Designing a minibinder against an HPr domain

The target is an HPr domain-containing protein, and the sequence used here may be just one domain of it. The binding site lies across helices and neighbouring loops, where a hydrophobic patch meets a polar border.

Target sequence: MEKIEVTVNNDTGIHSRPADFFVRTCKLYKSNITLFYGEKSANAKNILQVILLNICKGETICITADGEDEKEALIDLKQLVESDFKKVNALVII

Starting minibinder, 82 residues long: DEEEEEEEEEGLSGATRKARRLLREFRRILKKQRKRMSREDYRELIRIFFRELRREAEEGERDEDFEVLVSESEAEIEEEED

Backbone model:
């Protein structure tokens, strides 16, 4: 299991299209990916759970991945969040 | 609280009960986000939520109670914006 902490800086937070990009990126990987925000958590492959975390601009979140591709998943997700959801995996954009 | 409402709705499918719980939380989020998002992002959030809410319920689980709840909730939420 691998873990990262990342701060969300885009104006919309993890809602609308950023949430769609985030969840679809998680679905590219076989690992179990969990989002933690405060006392709440969500299955990062379930967009309803992710939206309901209500993650806004300025929030720091923890992302865990547990599986054979856990490191690759977290690298991709870190880049996605830190680029303010602008550097999206090419397989998601299609 | 929310568990007590579920007991009162014992005739509803599990999918309908779950949808009720999720919609209650979503309405709270929309209230907080209404003035913090562009109009386009706000509408897209609503569209994504209802699309995925219906998708999570398998076809055989989307009974009449589910469709009424979800469709009426969607109409109410869109009317509050307009």
């Amino acid at each position: 299991m691998e873990k990262i902490e990342v701060t969300v800086n885009n104006d919309t937070g993890i809602h609308s299209r950023p949430a769609d990009f985030f969840v679809r990126t998680c679905k590219l990987y076989k690992s179990n990916i969990t989002l933690f925000y405060g006392e709440k958590s969500a299955n990062a492959k379930n967009i309803l759970q992710v939206i309901l975390l209500n993650i806004c601009k300025g929030e720091t979140i923890c992302i865990t991945a547990d599986g054979e591709d856990e490191k690759e998943a977290l690298i991709d997700l870190k880049q996605l969040v830190e680029s303010d959801f602008k550097k999206v995996n090419a397989l998601v954009i299609i | 609280d929310e568990e007590e409402e579920e007991e009162e709705e014992e005739g509803l499918s599990g999918a309908t009960r779950k949808a009720r719980r999720l919609l209650r939380e979503f309405r709270r989020i929309l209230k907080k986000q209404r003035k913090r998002m562009s109009r386009e992002d706000y509408r897209e959030l609503i569209r994504i939520f209802f699309r995925e809410l219906r998708r999570e319920a398998e076809e055989g689980e989307r009974d009449e109670d589910f469709e009424v709840l979800v469709s009426e909730s969607e109409a109410e939420i869109e009317e509050e914006e307009d």

The target's helices supply the patch, Ile47, Leu48, Ile51 and Leu52, along with the charged Arg17 and Asp20. Its loops add Thr12, His15, Ser16, Asn46, Asn54 and Cys56. The binder faces them with its second and third helices and the loop between the two.

Every structure and binding change described here is computed, and none is measured. Each variant is made from the running best, initially the starting design, and its mutations carry forward only if it does better.

Does F26L+R36Y+L45F favour binding or disfavour it? Prediction: it disfavours it. On the binder's second helix, Phe26 rests against target Ile51, a contact the smaller leucine fails to hold. Position 36 remains peripheral, grazing target Asp11 and Thr12 instead of Cys56. On the third helix, Phe45 keeps the leucine's contact with Ile51 and adds target His15 and Ser16, but binder Gln33 loses its hydrogen bond to target Asn54. The losses may outweigh the added packing.

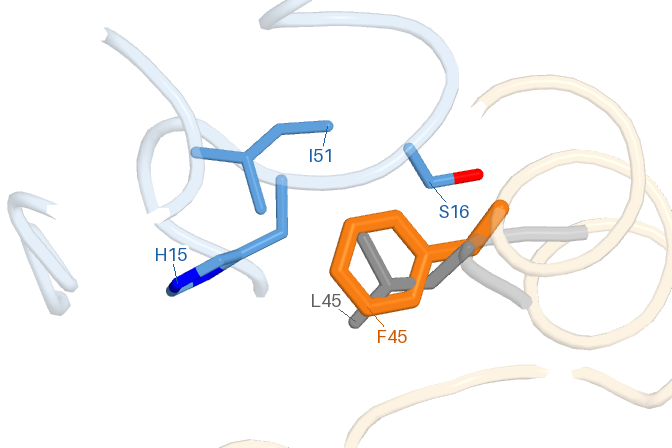
L45F beside target His15, Ser16 and Ile51, with the old side chain in gray, the new one in orange and target residues in blue. Each close-up shows one of several predicted models, with close polar atoms joined by dashes; a bond that most other predictions lack is treated as absent in the text.

Is binding increased, decreased or unchanged by R36F+M37N? Prediction: decreased. Met37, in the binder's loop, lies against target His15, whereas asparagine hydrogen bonds to target Asp11. Phe36 only skims His15 and Ser16. An exposed hydrogen bond competes with water, so it may be a poor trade for methionine against a ring.

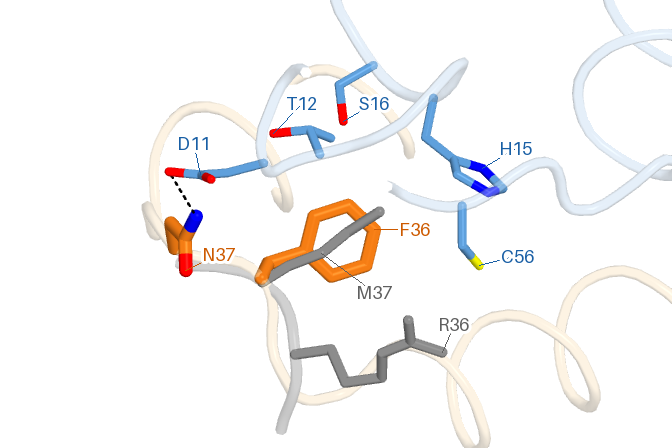
M37N and R36F with target Asp11, Thr12, His15, Ser16 and Cys56.

How does E25Q+L45I+I48F change binding? Prediction: it leaves binding about as it is. Binder Gln25 settles against target Leu52, which the glutamate only brushes. On the third helix, Phe48 keeps the isoleucine's contacts with target Ser16 and Ile47 and also reaches Asp20 and Ile51. Meanwhile position 45 swaps target Ile51 for His15, and binder Met37 loses His15. The packing seems to be redistributed without net benefit.

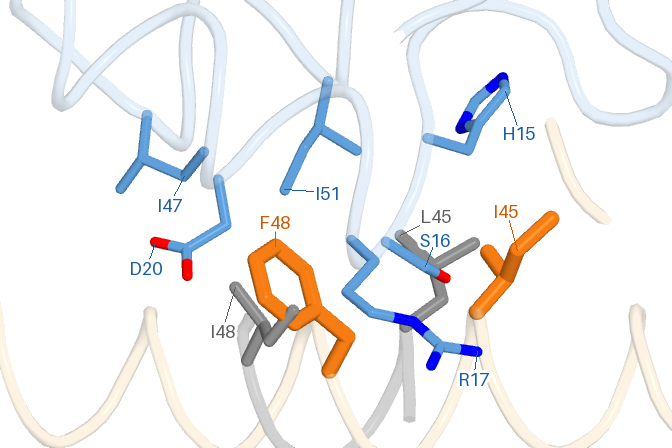
I48F and L45I with target His15, Ser16, Arg17, Asp20, Ile47 and Ile51.

Does L22W+E56L help or hinder binding? Prediction: it hinders it. Binder Trp22 covers target Leu48 and Leu52, which Leu22 hardly reaches. On the third helix, however, Leu56 cannot make the hydrogen bond that Glu56 offers target Asn46, and it only grazes Leu48. Losing that polar side chain may cost more than the tryptophan adds, though the two effects are not separated.

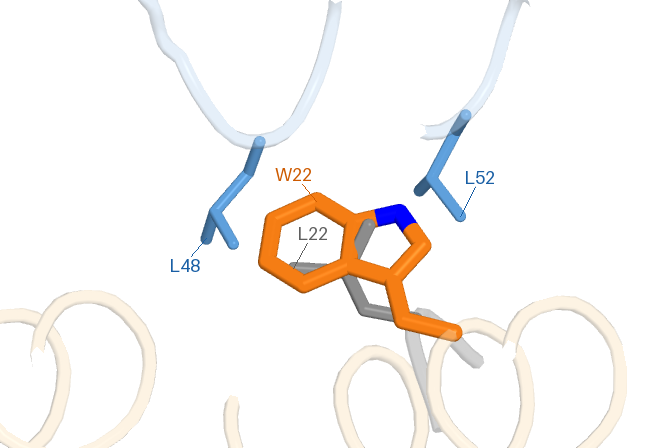
L22W with target Leu48 and Leu52.

Does binding rise, fall or hold steady with F26M+M37S+L45I? Prediction: it falls sharply. The binder has no reliable placement on the target, so there are no new contacts to read. In the running best, binder Phe26 and Leu45 both meet target Ile51, and Met37 meets target His15. Disturbing these supports together plausibly removes too much packing.

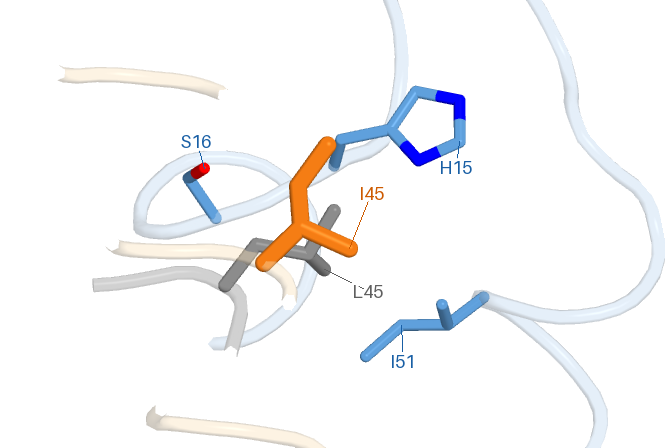
L45I with target His15, Ser16 and Ile51.

What does M37F+L53P do to binding? Prediction: it erodes it severely. Again the bound arrangement is uncertain. Binder Leu53 has only a glancing contact with target Leu48, but it sits within the third helix, where proline would break the backbone hydrogen bonding. That is a likely cause, although a rigid phenylalanine may also suit target His15 less well than the flexible Met37 does.

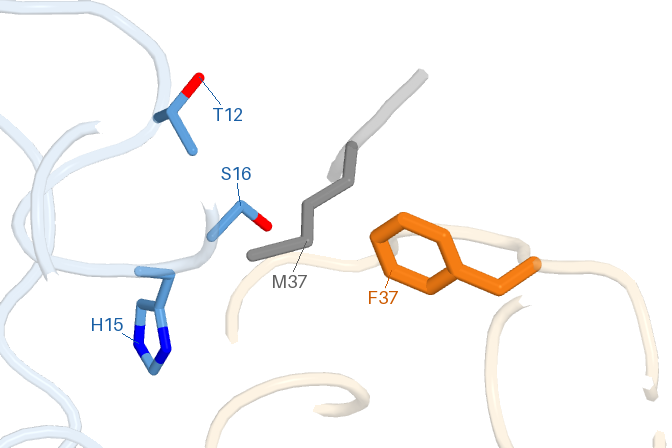
M37F laid onto the earlier design's pose, with target Thr12, His15 and Ser16.

Does Q33N+L45T favour binding or disfavour it? Prediction: it favours it. On the binder's second helix, the shorter Asn33 retains the hydrogen bond to target Asn54. Thr45 still touches target Ile51 and adds a hydrogen bond to the backbone of Ser16. Nearby, binder Asp41 gains its own hydrogen bond to Ser16 and nestles against both Thr12 and Ser16.

With a methyl group and a hydroxyl, threonine seems well suited to this boundary between greasy and polar surface, though the credit belongs to the pair of mutations. This variant becomes the running best.

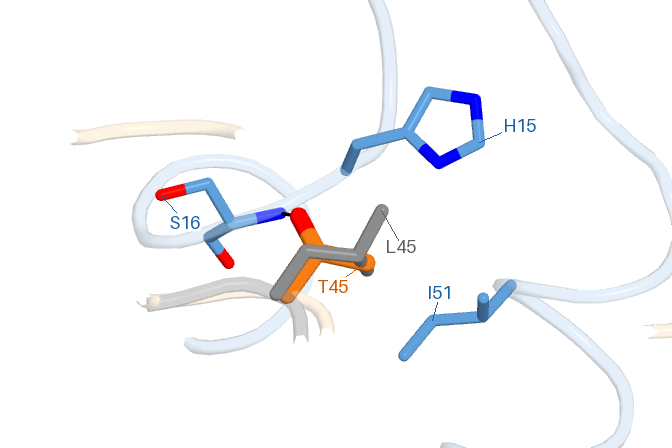
L45T with target His15, Ser16 and Ile51.

Is binding increased, decreased or unchanged by F49Y+E52R+L53I? Prediction: greatly decreased. All three positions are on the binder's third helix. Beforehand, Phe49 lies on target Leu48 and Leu52, Glu52 lies on target Ile47 and Leu48, and Leu53 skims Leu48. Afterwards no dependable complex emerges. A new hydroxyl and a long, positive side chain may be hard to fit over this hydrophobic patch.

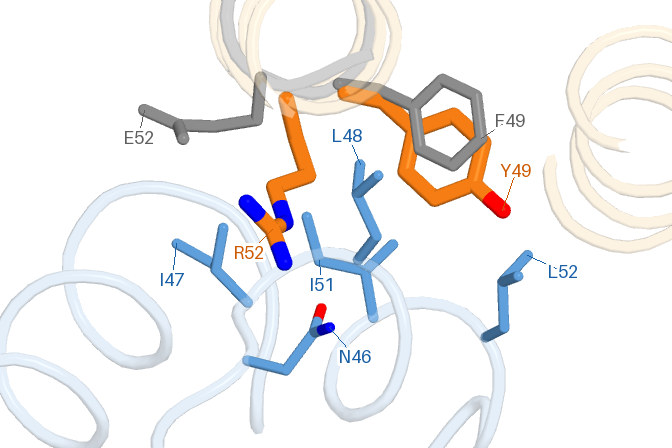
E52R and F49Y laid onto the earlier design's pose, with target Asn46, Ile47, Leu48, Ile51 and Leu52.

How does F26L+F49A+E56I change binding? Prediction: it weakens it. The binder's two phenylalanines together cover target Leu48, Ile51 and Leu52, which their smaller replacements scarcely reach. Ile56 also gives up the hydrogen bond to target Asn46 and most of the contact with Leu48. The patch is probably left too thinly covered.

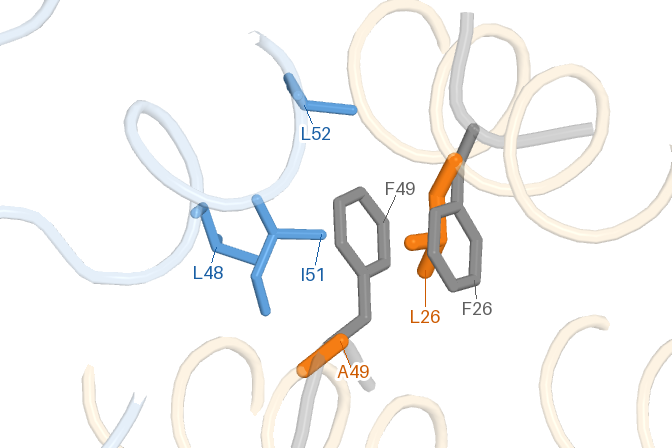
F49A and F26L with target Leu48, Ile51 and Leu52.

Does I29P+E44I+E56S work for binding or against it? Prediction: strongly against it. Binder Pro29 keeps the isoleucine's contact with target Asn54 but loses Leu52, as do binder Phe26 and Phe49. This suggests that proline distorts the second helix. Ile44 adds target Arg17 to the existing Ser16 contact, while the short Ser56 holds neither Asn46 nor Leu48, so the damage may have several sources.

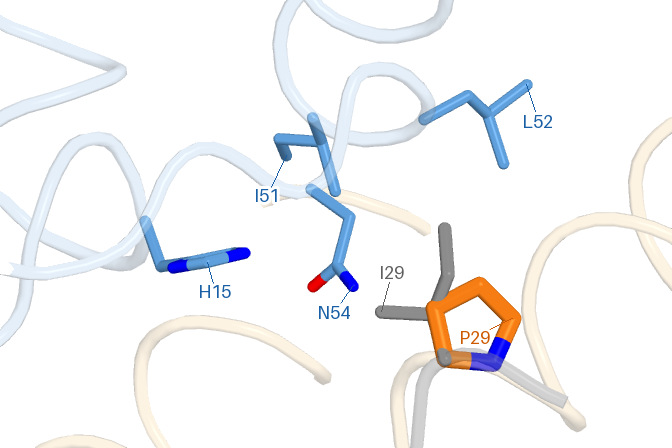
I29P with target His15, Ile51, Leu52 and Asn54.

Does binding rise, fall or hold steady with E25Q alone? Prediction: it holds roughly steady. The neutral glutamine on the binder's second helix makes fuller contact with target Leu52 than glutamate does, but that contact appears to be worth little. The mutation is not kept.

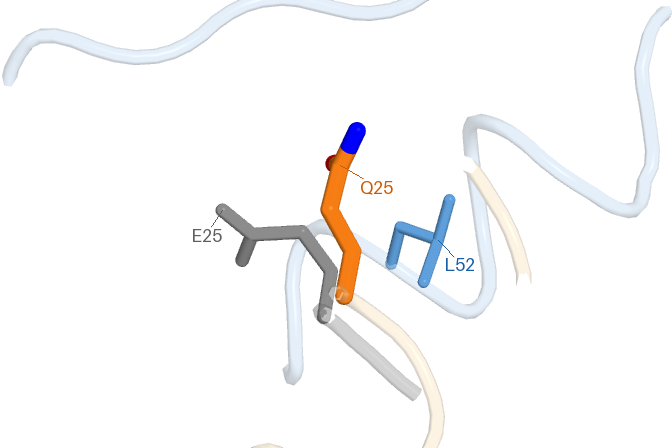
E25Q with target Leu52.

What does E56Q do to binding? Prediction: it boosts it. Like the glutamate, binder Gln56 hydrogen bonds to target Asn46 and leans on Leu48, so the contacts do not explain the gain. One possibility is that a neutral amide is easier than a carboxylate to shield from water beside a leucine. E56Q joins Q33N+L45T in the running best.

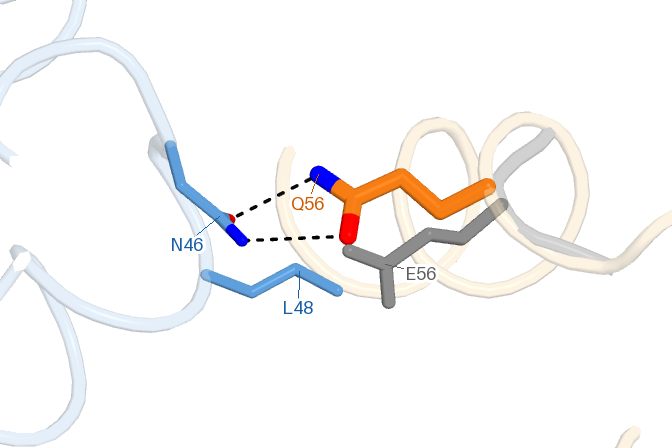
E56Q with target Asn46 and Leu48.

On this new background, does E25Q favour binding or disfavour it? Prediction: neither, it seems. Binder Gln25 again closes on target Leu52, while binder Phe26 loses its contact with that residue. One contact may simply replace the other, and the running best stands.

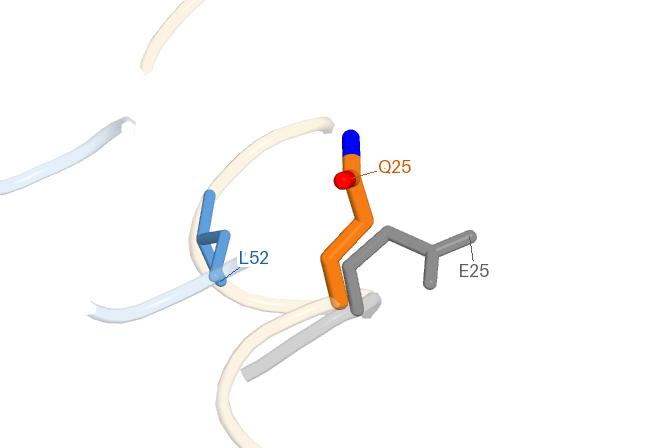
E25Q beside target Leu52.

Is binding increased, decreased or unchanged by E3A? Prediction: essentially unchanged. Position 3 lies in a loop near the binder's N terminus, and neither side chain makes lasting contact with the target, which probably explains the indifference. Glu3 stays.

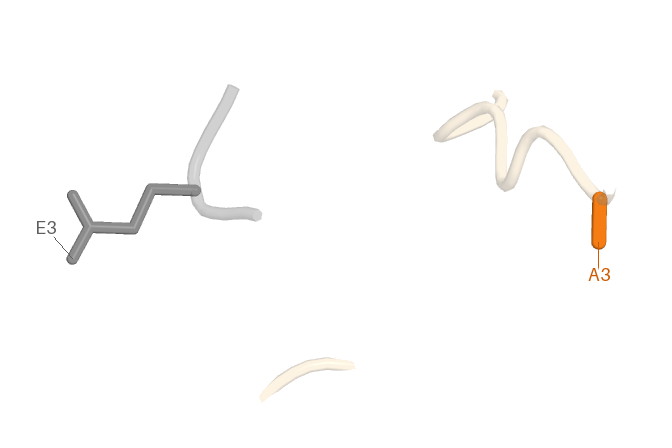
E3A, with the old binder laid onto the new pose and no target residue close enough to draw.

How does E44P change binding? Prediction: it erodes it. Pro44, on the binder's third helix, still touches target Ser16, and binder Met37 picks up target Thr12. But binder Asp41 loses its hydrogen bonds to Thr12 and Ser16, along with its packing against Ser16. Proline probably alters the local backbone, keeping its own contact while displacing a neighbour.

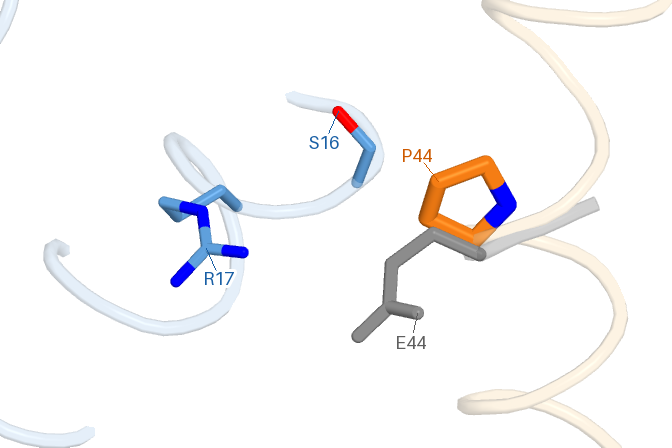
E44P with target Ser16 and Arg17.

Does I29V+K31R+E52G help or hinder binding? Prediction: it helps. On the binder's second helix, Val29 preserves the contacts with target Leu52 and Asn54, position 31 stays clear of the target, and Glu25 now rests on Leu52. On the third, Gly52 gives up most of the glutamate's contact with target Ile47 and Leu48, and Gln56 loses its hydrogen bond to target Asn46.

However, binder Arg55 is no longer close to target Lys27. Relief of repulsion between these positive charges may contribute, though no single mutation can be credited. All three enter the running best.

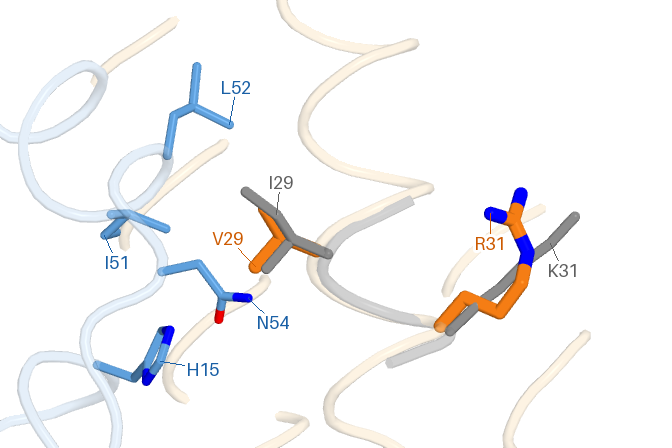
I29V and K31R with target His15, Ile51, Leu52 and Asn54.

With those in place, does binding rise, fall or hold steady with E25Q? Prediction: it stays about the same. Binder Glu25 already lies against target Leu52, and glutamine does likewise. Charge seems to matter little here, and the glutamate remains.

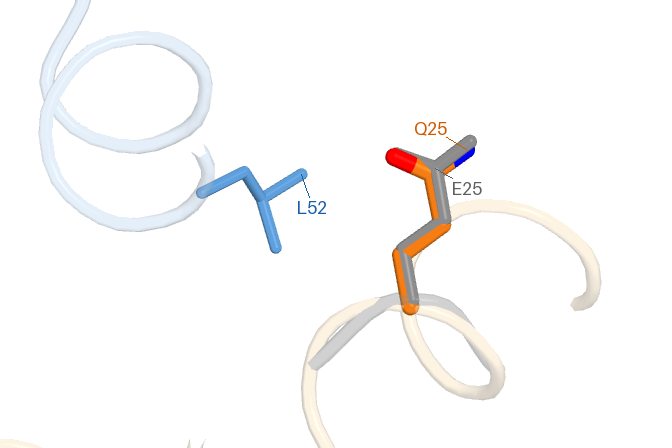
E25Q next to target Leu52.

The best design overall carries I29V+K31R+Q33N+L45T+E52G+E56Q. It is predicted to bind far better than the starting design, and its interface is modelled with confidence.

Final sequence: DEEEEEEEEEGLSGATRKARRLLREFRRVLRKNRKRMSREDYRETIRIFFRGLRRQAEEGERDEDFEVLVSESEAEIEEEED

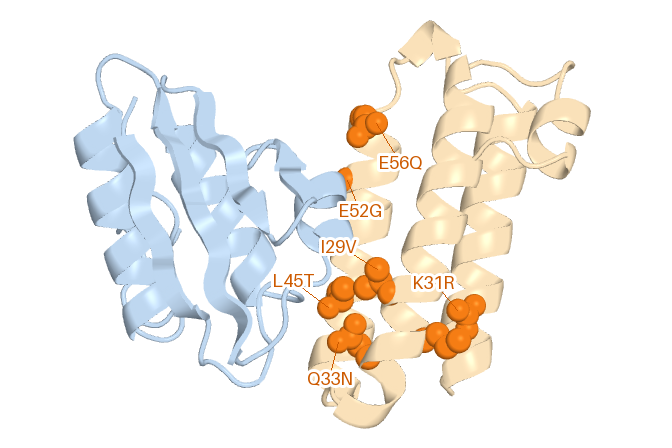
The whole final complex, with the target in pale blue, the binder in pale orange and the side chains that differ from the start as orange spheres.

What does this target want from a binder? The predictions favour a hydrophobic centre, with binder Phe26 and Phe49 spread over target Leu48, Ile51 and Leu52. Aliphatic side chains at binder positions 29, 48 and 53 flank them, meeting target Leu52, Ile47 and Leu48 respectively, and the flexible Met37 lies against target His15.

Around that centre, they favour compact polar groups: binder Asn33 for target Asn54, Asp41 for Thr12 and Ser16, and Thr45 spanning the Ser16 backbone and Ile51. Neutral glutamine is preferred to glutamate at binder position 56, although its hydrogen bond appears dispensable. The final model also has binder Arg36 against target Cys56 and a salt bridge from binder Arg51 to target Asp20. Binder position 25 accepts glutamate or glutamine, and position 52 can do without a side chain.

The predictions disfavour proline in the two contacting helices. They also go against variants that shrink the central phenylalanines, replace Met37, or put leucine, isoleucine or serine at position 56, and against the one that brings tyrosine and arginine to the patch, though all of these changes come bundled with others. Extra contacts alone do not reliably improve predicted binding, so it pays to check what each mutation does to its neighbours.